# Editing a minibinder against RaiA

Our target was the ribosome-associated translation inhibitor RaiA, from Actinomycetota.

Target sequence: MEIVIHGRHADIKVDFKDHVIKQSTRLEKFGVKIALLDVEVTHRENKRQKKVEFQIDLTAKGAGTNLRSQAEGSDMNSCLDHAVKRLEEQLRRTADRRRFHRHREDSVLSAADVSKLKEI

Starting minibinder: HNNALGYARYTKADIVRVMRNYLREWVAEFRRNGRLSPSKQEDLEYLFDYYRILRREGVRGLEELERLFRILFQ

In silico complex, binder last:
Amino acid sequence: MEIVIHGRHADIKVDFKDHVIKQSTRLEKFGVKIALLDVEVTHRENKRQKKVEFQIDLTAKGAGTNLRSQAEGSDMNSCLDHAVKRLEEQLRRTADRRRFHRHREDSVLSAADVSKLKEI
Amino acid sequence: HNNALGYARYTKADIVRVMRNYLREWVAEFRRNGRLSPSKQEDLEYLFDYYRILRREGVRGLEELERLFRILFQ
């Protein structure tokens, strides 16, 4: 998976870029192929109170259809986390649909695989 | 490499580098505090799942990641 980050009136700092990359790993576990994750960050000036200051749009390309999610808020990292979680839920449904069309022997790896490494 | 106005593009190698940097920080935190925060423990599981995918794909140079995961999963 490759990742592209676009800023619109937003200064995209290194710690946010690293956070995007870290959270994107959540999208890889469903066995749904993603060629490109497109991340758009829009900053809207709101000198009034309690208004949305950031909008994050995620597009996962190469999953058969483009999957999209959006989140808004005053904290860029929180917005990303919400948008990733929403996209993860769509990927989970896509993976479940594909597994349902196949035999159950193709089931996704379980927590048992993680437990085996912890024994080492 | 990022050189465009508000653009950044990251490859699989960039993702591995970022994962390694997070794991190094978390090992240092674990050594200071004896534990990681719950949110970092959750993120650790996601990074580990991706590491397993990279191994399955035959990606090389994962030895440092393996050592760092071993410390954090003890």
């Amino acid at each position: 998976m490759e990742i592209v980050i676009h800023g619109r009136h937003a200064d995209i700092k290194v710690d946010f870029k690293d956070h995007v990359i870290k959270q994107s790993t959540r999208l890889e576990k469903f066995g749904v192929k993603i060629a490109l994750l497109d991340v758009e960050v829009t900053h809207r000036e709101n000198k009034r109170q309690k208004k949305v200051e950031f909008q994050i749009d995620l597009t996962a390309k190469g999953a058969g259809t483009n999957l999209r999610s959006q989140a808004e808020g005053s904290d860029m990292n929180s917005c990303l986390d919400h948008a990733v979680k929403r996209l993860e839920e769509q990927l989970r449904r896509t993976a479940d649909r594909r597994r349902f069309h196949r035999h159950r022997e193709d089931s996704v790896l379980s927590a048992a695989d993680v437990s085996k490494l912890k024994e080492i | 490499h990022n050189n465009a106005l508000g653009y950044a593009r990251y490859t699989k190698a960039d993702i591995v580098r970022v994962m390694r940097n997070y794991l190094r920080e978390w090992v240092a935190e674990f050594r200071r505090n004896g534990r990681l925060s719950p949110s970092k423990q959750e993120d650790l599981e996601y990074l580990f799942d991706y590491y397993r995918i990279l191994r399955r794909e035959g990606v090389r140079g994962l030895e440092e990641l393996e050592r760092l995961f071993r410390i954090l999963f003890q």

Every structure and every effect on binding here came from a model's predictions, not from measurement.

## A8V and Y50F

We began with A8V and Y50F, and predicted affinity decreased relative to the starting design, our first reference. Binder strand residue Ala8 had hydrogen-bonded to the backbone of target Ile5 and touched Lys17, while Tyr50, in the second helix, lay against target Thr25 and Glu28. The model could not place this candidate reliably, so we could not choose between valine's branching and the missing hydroxyl as explanations.

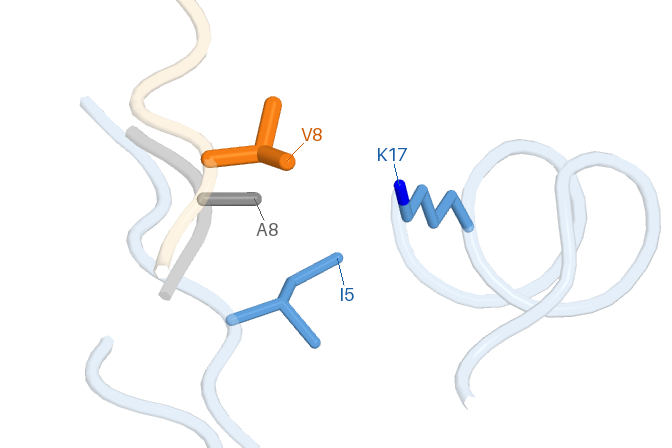
A8V beside target Ile5 and Lys17, with the old side chain gray, the new one orange and target residues blue. Throughout, dashed lines are the polar contacts of just the one model drawn; a bond that most other predictions lack is treated as absent in the text.

## Y22F and F73Y

Y22F with F73Y gave a better predicted binder, which became the reference. In the first helix, Phe22 still rested on target Asp18 and Lys22, but lost tyrosine's hydrogen bond to the His19 backbone. In the third helix, Tyr73 reached target Leu117, where phenylalanine had made no lasting contact. Binder Arg70 also gained target Ile120, while Glu42 lost its salt bridge to target Arg26. Added packing near the target's C-terminus may have outweighed the losses.

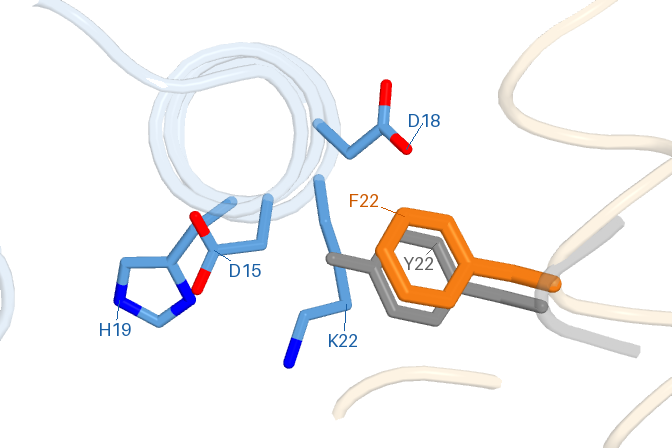
Y22F with target Asp15, Asp18, His19 and Lys22.

## D43R and I53E

D43R and I53E were predicted to weaken binding sharply, and no dependable pose emerged. Both sat in the second helix. Asp43 had formed a salt bridge with target Lys22, and Ile53 had only grazed target Glu28. Notice that each edit put a charge near one of the same sign, so repulsion was plausible at either site.

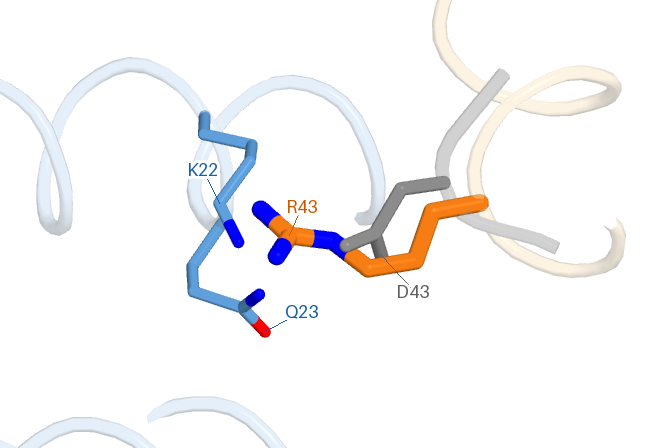
D43R laid onto the reference pose, near target Lys22 and Gln23.

## D43E and Y50L

With D43E and Y50L, the candidate was much less likely to bind, by the model, and its placement was uncertain. Glutamate kept the charge that had paired with target Lys22, but on a longer arm. Leucine removed the ring that had covered target Thr25 and Glu28. Either reach or shape could have been the problem.

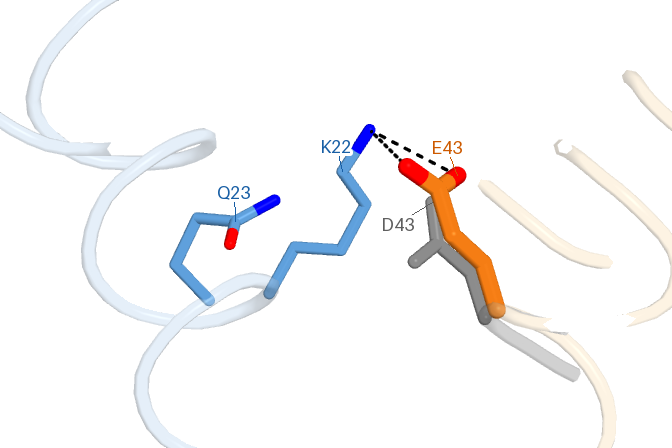
D43E near target Lys22 and Gln23.

## Y10M and F48V

Predicted affinity decreased steeply with Y10M and F48V. Binder Tyr10 had paired with the backbone of target Ile3 and nestled among Ile5, Lys17 and Ile21, while Phe48, in the second helix, touched target Ile120. Both replacements were hydrophobic but offered no broad, flat face. That may have mattered, though we had no trustworthy pose to inspect.

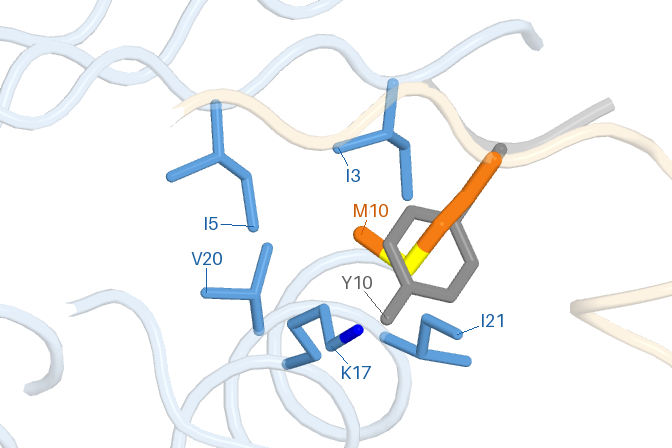
Y10M with target Ile3, Ile5, Lys17, Val20 and Ile21.

## Y46W and R52W

Y46W and R52W, both in the second helix, made a far poorer predicted binder. Trp46 stayed against target Arg26 and Lys29 but lost tyrosine's hydrogen bond to Lys29. Trp52 exchanged a salt bridge with target Asp113 for packing on Leu109, and binder Arg70 lost a hydrogen bond to the target's Ile120 backbone. Extra bulk apparently could not replace these polar contacts.

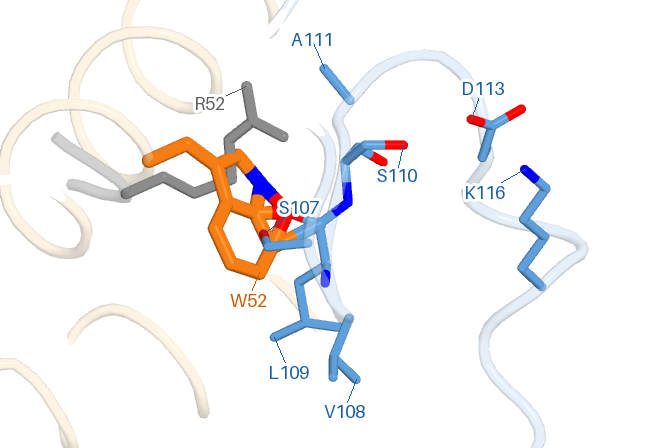
R52W with target Ser107, Val108, Leu109, Ser110, Ala111, Asp113 and Lys116.

## F22V

F22V alone greatly decreased predicted affinity, and the model no longer settled on a pose. The binder's ring had spanned target Asp18 and Lys22. Valine is shorter and less suited to a helix, so I would infer that this position needed the reach shared by phenylalanine and tyrosine, or their better fit in the helix.

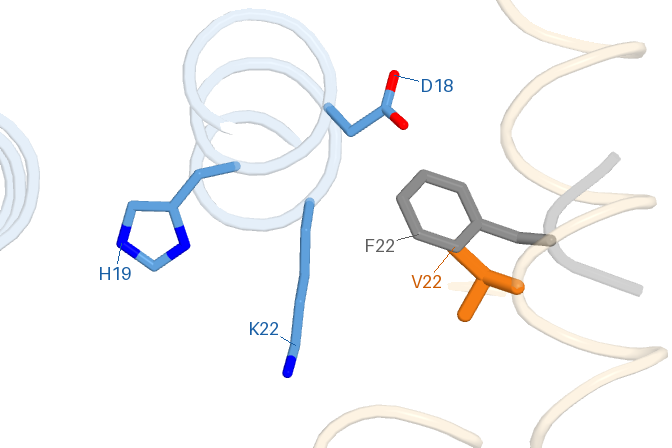
F22V near target Asp18, His19 and Lys22.

## L47F

L47F was predicted to strengthen binding, and this candidate became the reference. From the second helix, leucine had touched target Thr25, whereas phenylalanine reached both Thr25 and Lys22. A ring can lie along the nonpolar stem of a lysine, which probably helped. Binder Tyr46 gained Thr25 too, and Glu42 recovered its salt bridge with target Arg26. On the other side, binder Glu45 approached the like-charged target Asp113, and Arg70 lost its hydrogen bond to the target's Ile120 backbone.

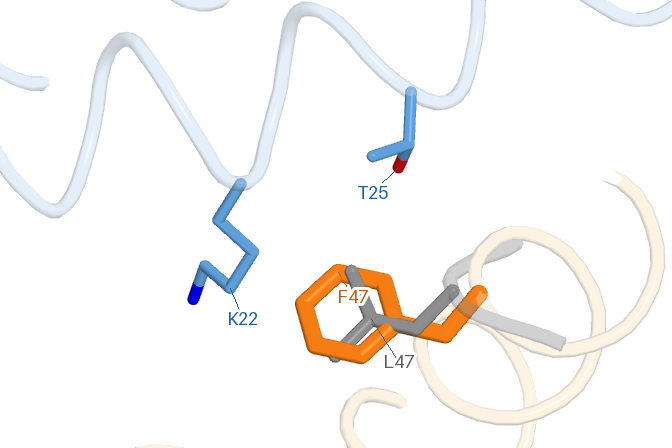
L47F with target Lys22 and Thr25.

## Y46L

Next door, Y46L left the binder much less likely to bind, by the model. Leucine still touched target Arg26 and Lys29, but gave up Thr25 and the hydrogen bond to Lys29. Farther away, binder Tyr10 gained packing on target Ile3, and Ala8 lost target Lys17. This single edit suggested that tyrosine's ring, its hydroxyl or both mattered.

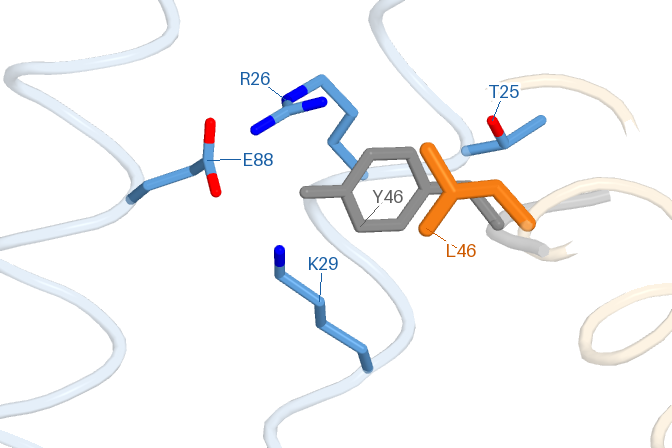
Y46L with target Thr25, Arg26, Lys29 and Glu88.

## Y7W and Y10D

For Y7W with Y10D, the decrease in predicted affinity was large, and the pose was unresolved. Binder loop residue Tyr7 had rested on target Val4 and His6, and tryptophan asked for more room there. Aspartate at position 10 put a charge where a ring had met target Ile5 and Ile21. Burying that charge seemed the likelier cost, although the edits were not separated.

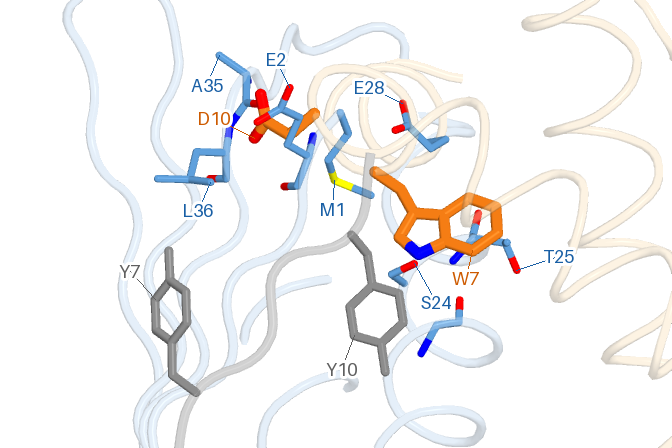
Y10D and Y7W laid onto the reference pose, with target Met1, Glu2, Ile21, Ser24, Thr25, Glu28, Ala35 and Leu36.

## Y46F and Y73W

Y46F and Y73W produced a much poorer predicted binder. Phe46 kept the packing on target Thr25, Arg26 and Lys29, but could not hydrogen-bond to Lys29. Trp73 lost tyrosine's contacts with target Asp113, Lys116 and Leu117, including a hydrogen bond to Lys116. Binder Phe48 and Tyr51 gained packing nearby, while Arg52, Arg55 and Arg70 lost their holds on target Glu119 or Ile120. Every replacement of Tyr46 had removed its hydrogen bond, hinting that the hydroxyl counted.

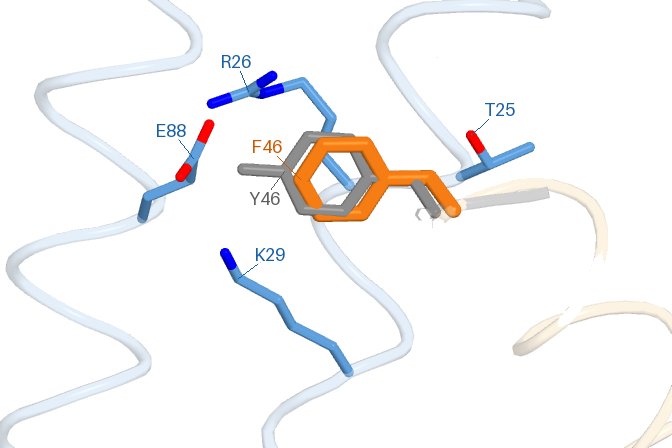
Y46F with target Thr25, Arg26, Lys29 and Glu88.

## A8D and F22V

Together, A8D and F22V were predicted to weaken binding greatly, with no convincing pose. Aspartate brought a negative charge near target Lys17, while valine again removed the ring from target Asp18 and Lys22. Remember that F22V had been very costly by itself, so this told us little about Asp8.

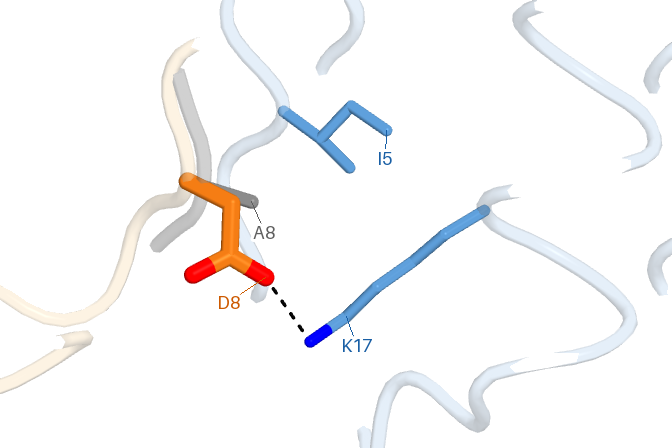
A8D beside target Ile5 and Lys17.

## A8D and R55K

When A8D came with R55K, predicted affinity increased, and we had a new reference. Asp8 kept the backbone bond to target Ile5 and the packing on Lys17, and added a salt bridge to that lysine. Lys55, in the second helix, held no steady contact, where arginine had bonded to the target's Glu119 backbone. Binder Phe48 shifted from target Lys116 to Val114 and Leu117, Gly6 lost its backbone bond to target Gly7, and Glu45 moved away from target Asp113. The salt bridge was an attractive explanation, but not an isolated one.

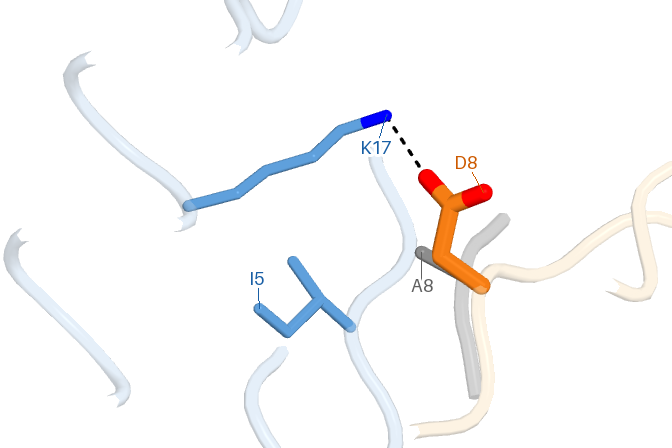
A8D with target Ile5 and Lys17.

## K12L and E66K

K12L and E66K made the candidate more likely to bind, by the model, and both were carried into the reference. In the first helix, Lys12 had brushed target Met1, and leucine brushed both Met1 and Glu2. In the third, Lys66 settled against target Ile120, which glutamate had scarcely reached. Binder Phe48 lost target Val114 and Leu117. These modest shifts did not clearly explain the gain.

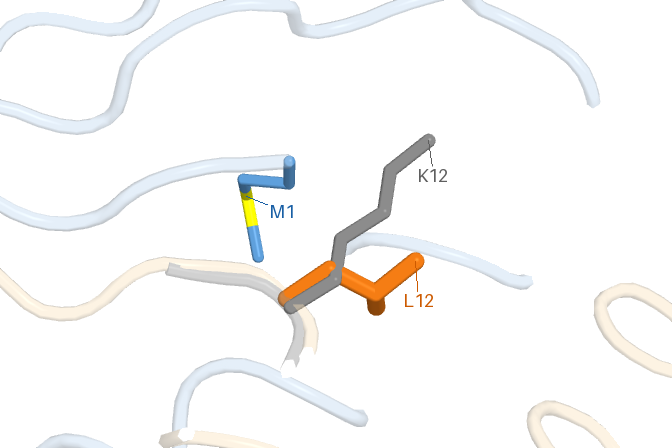
K12L beside target Met1.

## R70W

R70W left predicted affinity essentially unchanged, so the reference kept arginine. Both side chains leaned on target Ile120 from the third helix. Arginine's stem and tryptophan's ring apparently served about equally well.

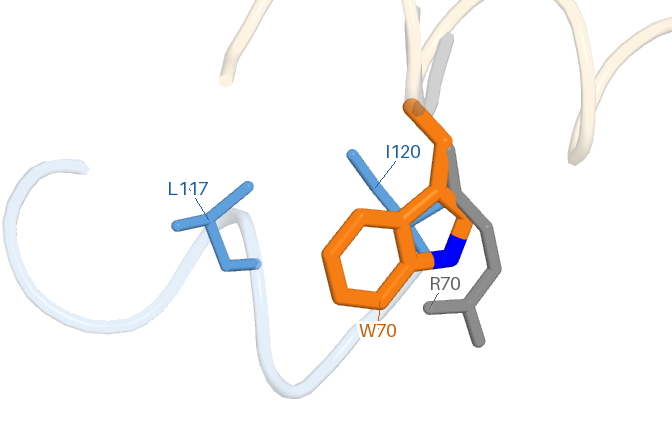
R70W with target Leu117 and Ile120.

## V18L and E42Y

Predicted affinity decreased markedly with V18L and E42Y, and the model could not position the binder with confidence. Val18, in the first helix, had fitted against target Asp18 and Ile21, where leucine may have been too long. In the second helix, tyrosine removed the charge that had paired Glu42 with target Arg26. Either could have contributed.

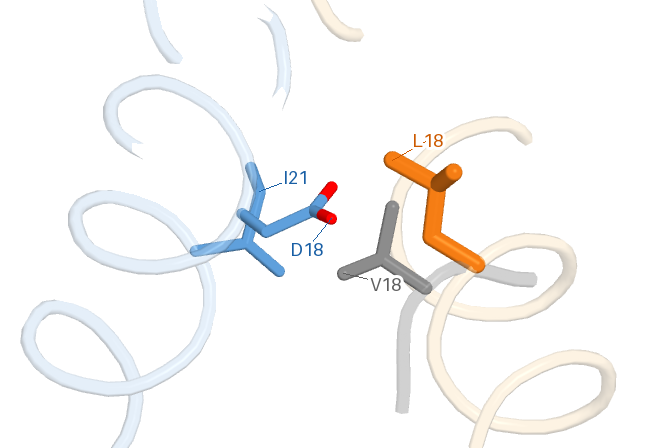
V18L near target Asp18 and Ile21.

## R9A and F22P

R9A with F22P was a far poorer predicted binder, without a reliable pose. Binder strand residue Arg9 had formed a salt bridge with target Glu2 and lain across Val4, both beyond alanine's reach. Proline removed the ring from target Asp18 and Lys22, and may also have distorted the binder's first helix.

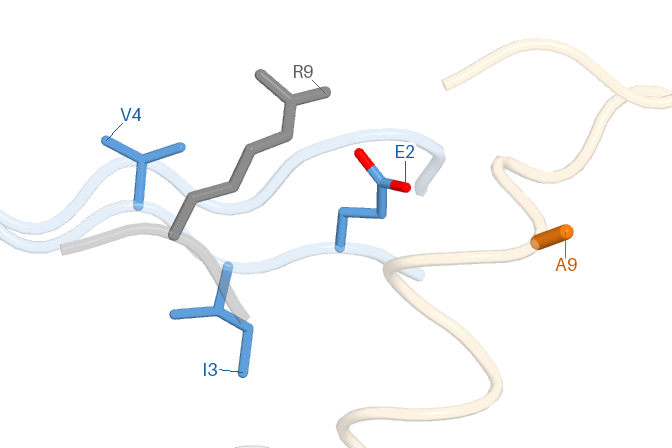
R9A laid onto the reference pose, near target Glu2, Ile3 and Val4.

## D8G and F48Y

D8G and F48Y were predicted to weaken binding substantially. Gly8 kept the backbone bond to target Ile5 but lost both the packing and the salt bridge with Lys17. Tyr48 made no persistent contact, where phenylalanine had touched target Lys116, Glu119 and Ile120. Binder Gly6 regained its bond to target Gly7, and Tyr10 gained packing on target Ile3, apparently too little to compensate.

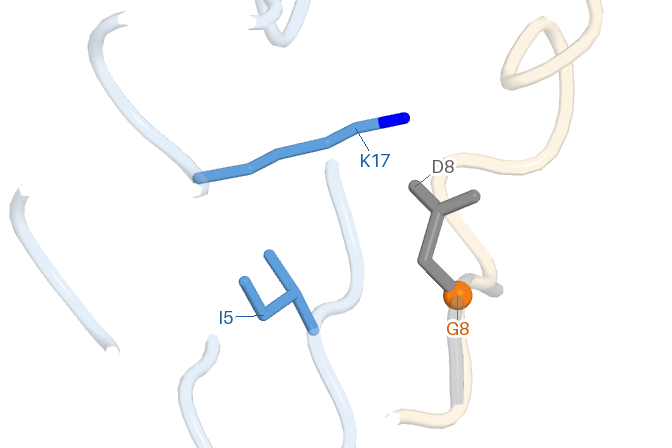
D8G beside target Ile5 and Lys17.

## The resulting design

The best design was the reference established by K12L and E66K, which also carried A8D, Y22F, L47F, R55K and F73Y. It was a far better predicted binder than the start, with a confidently modelled interface.

Final sequence: HNNALGYDRYTLADIVRVMRNFLREWVAEFRRNGRLSPSKQEDLEYFFDYYRILKREGVRGLEELKRLFRILYQ

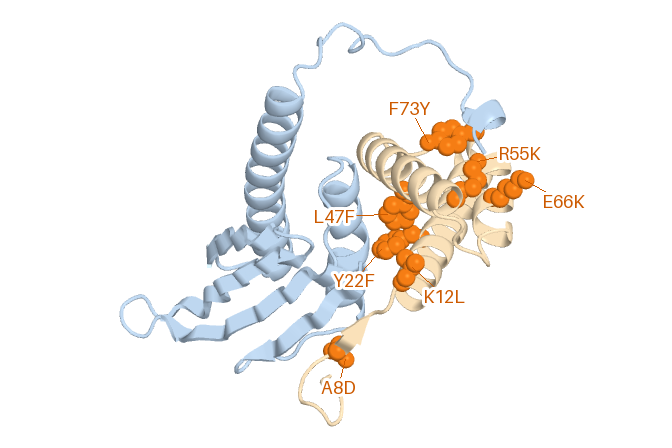
The final complex, with the target pale blue, the binder pale orange and side chains that differ from the start as orange spheres.

## What the predictions favored against RaiA

So what did this target want? Along its edge strand, the predictions favored backbone pairing from binder positions 8 and 10, with Asp8 facing target Lys17, Arg9 facing target Glu2, and the Tyr10 ring between target Ile5 and Ile21.

Along the target's first helix, they favored compact binder Val18 and Ile15 against Ile21, and rings at binder positions 22, 46 and 47. Single edits gave the firmest evidence here: phenylalanine over valine at 22, tyrosine over leucine at 46, and phenylalanine over leucine at 47. Acidic binder Glu42 and Asp43 complemented target Arg26 and Lys22.

At the target's C-terminus, the favored design gathered Phe48, Tyr51, Lys66, Phe69, Arg70 and Tyr73 around target Ile120. Binder Arg52 paired with target Glu119, Glu45 with target Lys116, and Lys55 reached the target's backbone in the final model. Contacts here shifted between candidates, so I would trust their details less.

The predictions argued against shrinking the central rings, removing the Tyr46 hydroxyl, placing a charge at position 10, or giving up complementary charges. Much of that evidence came from paired edits, which left each position's share uncertain.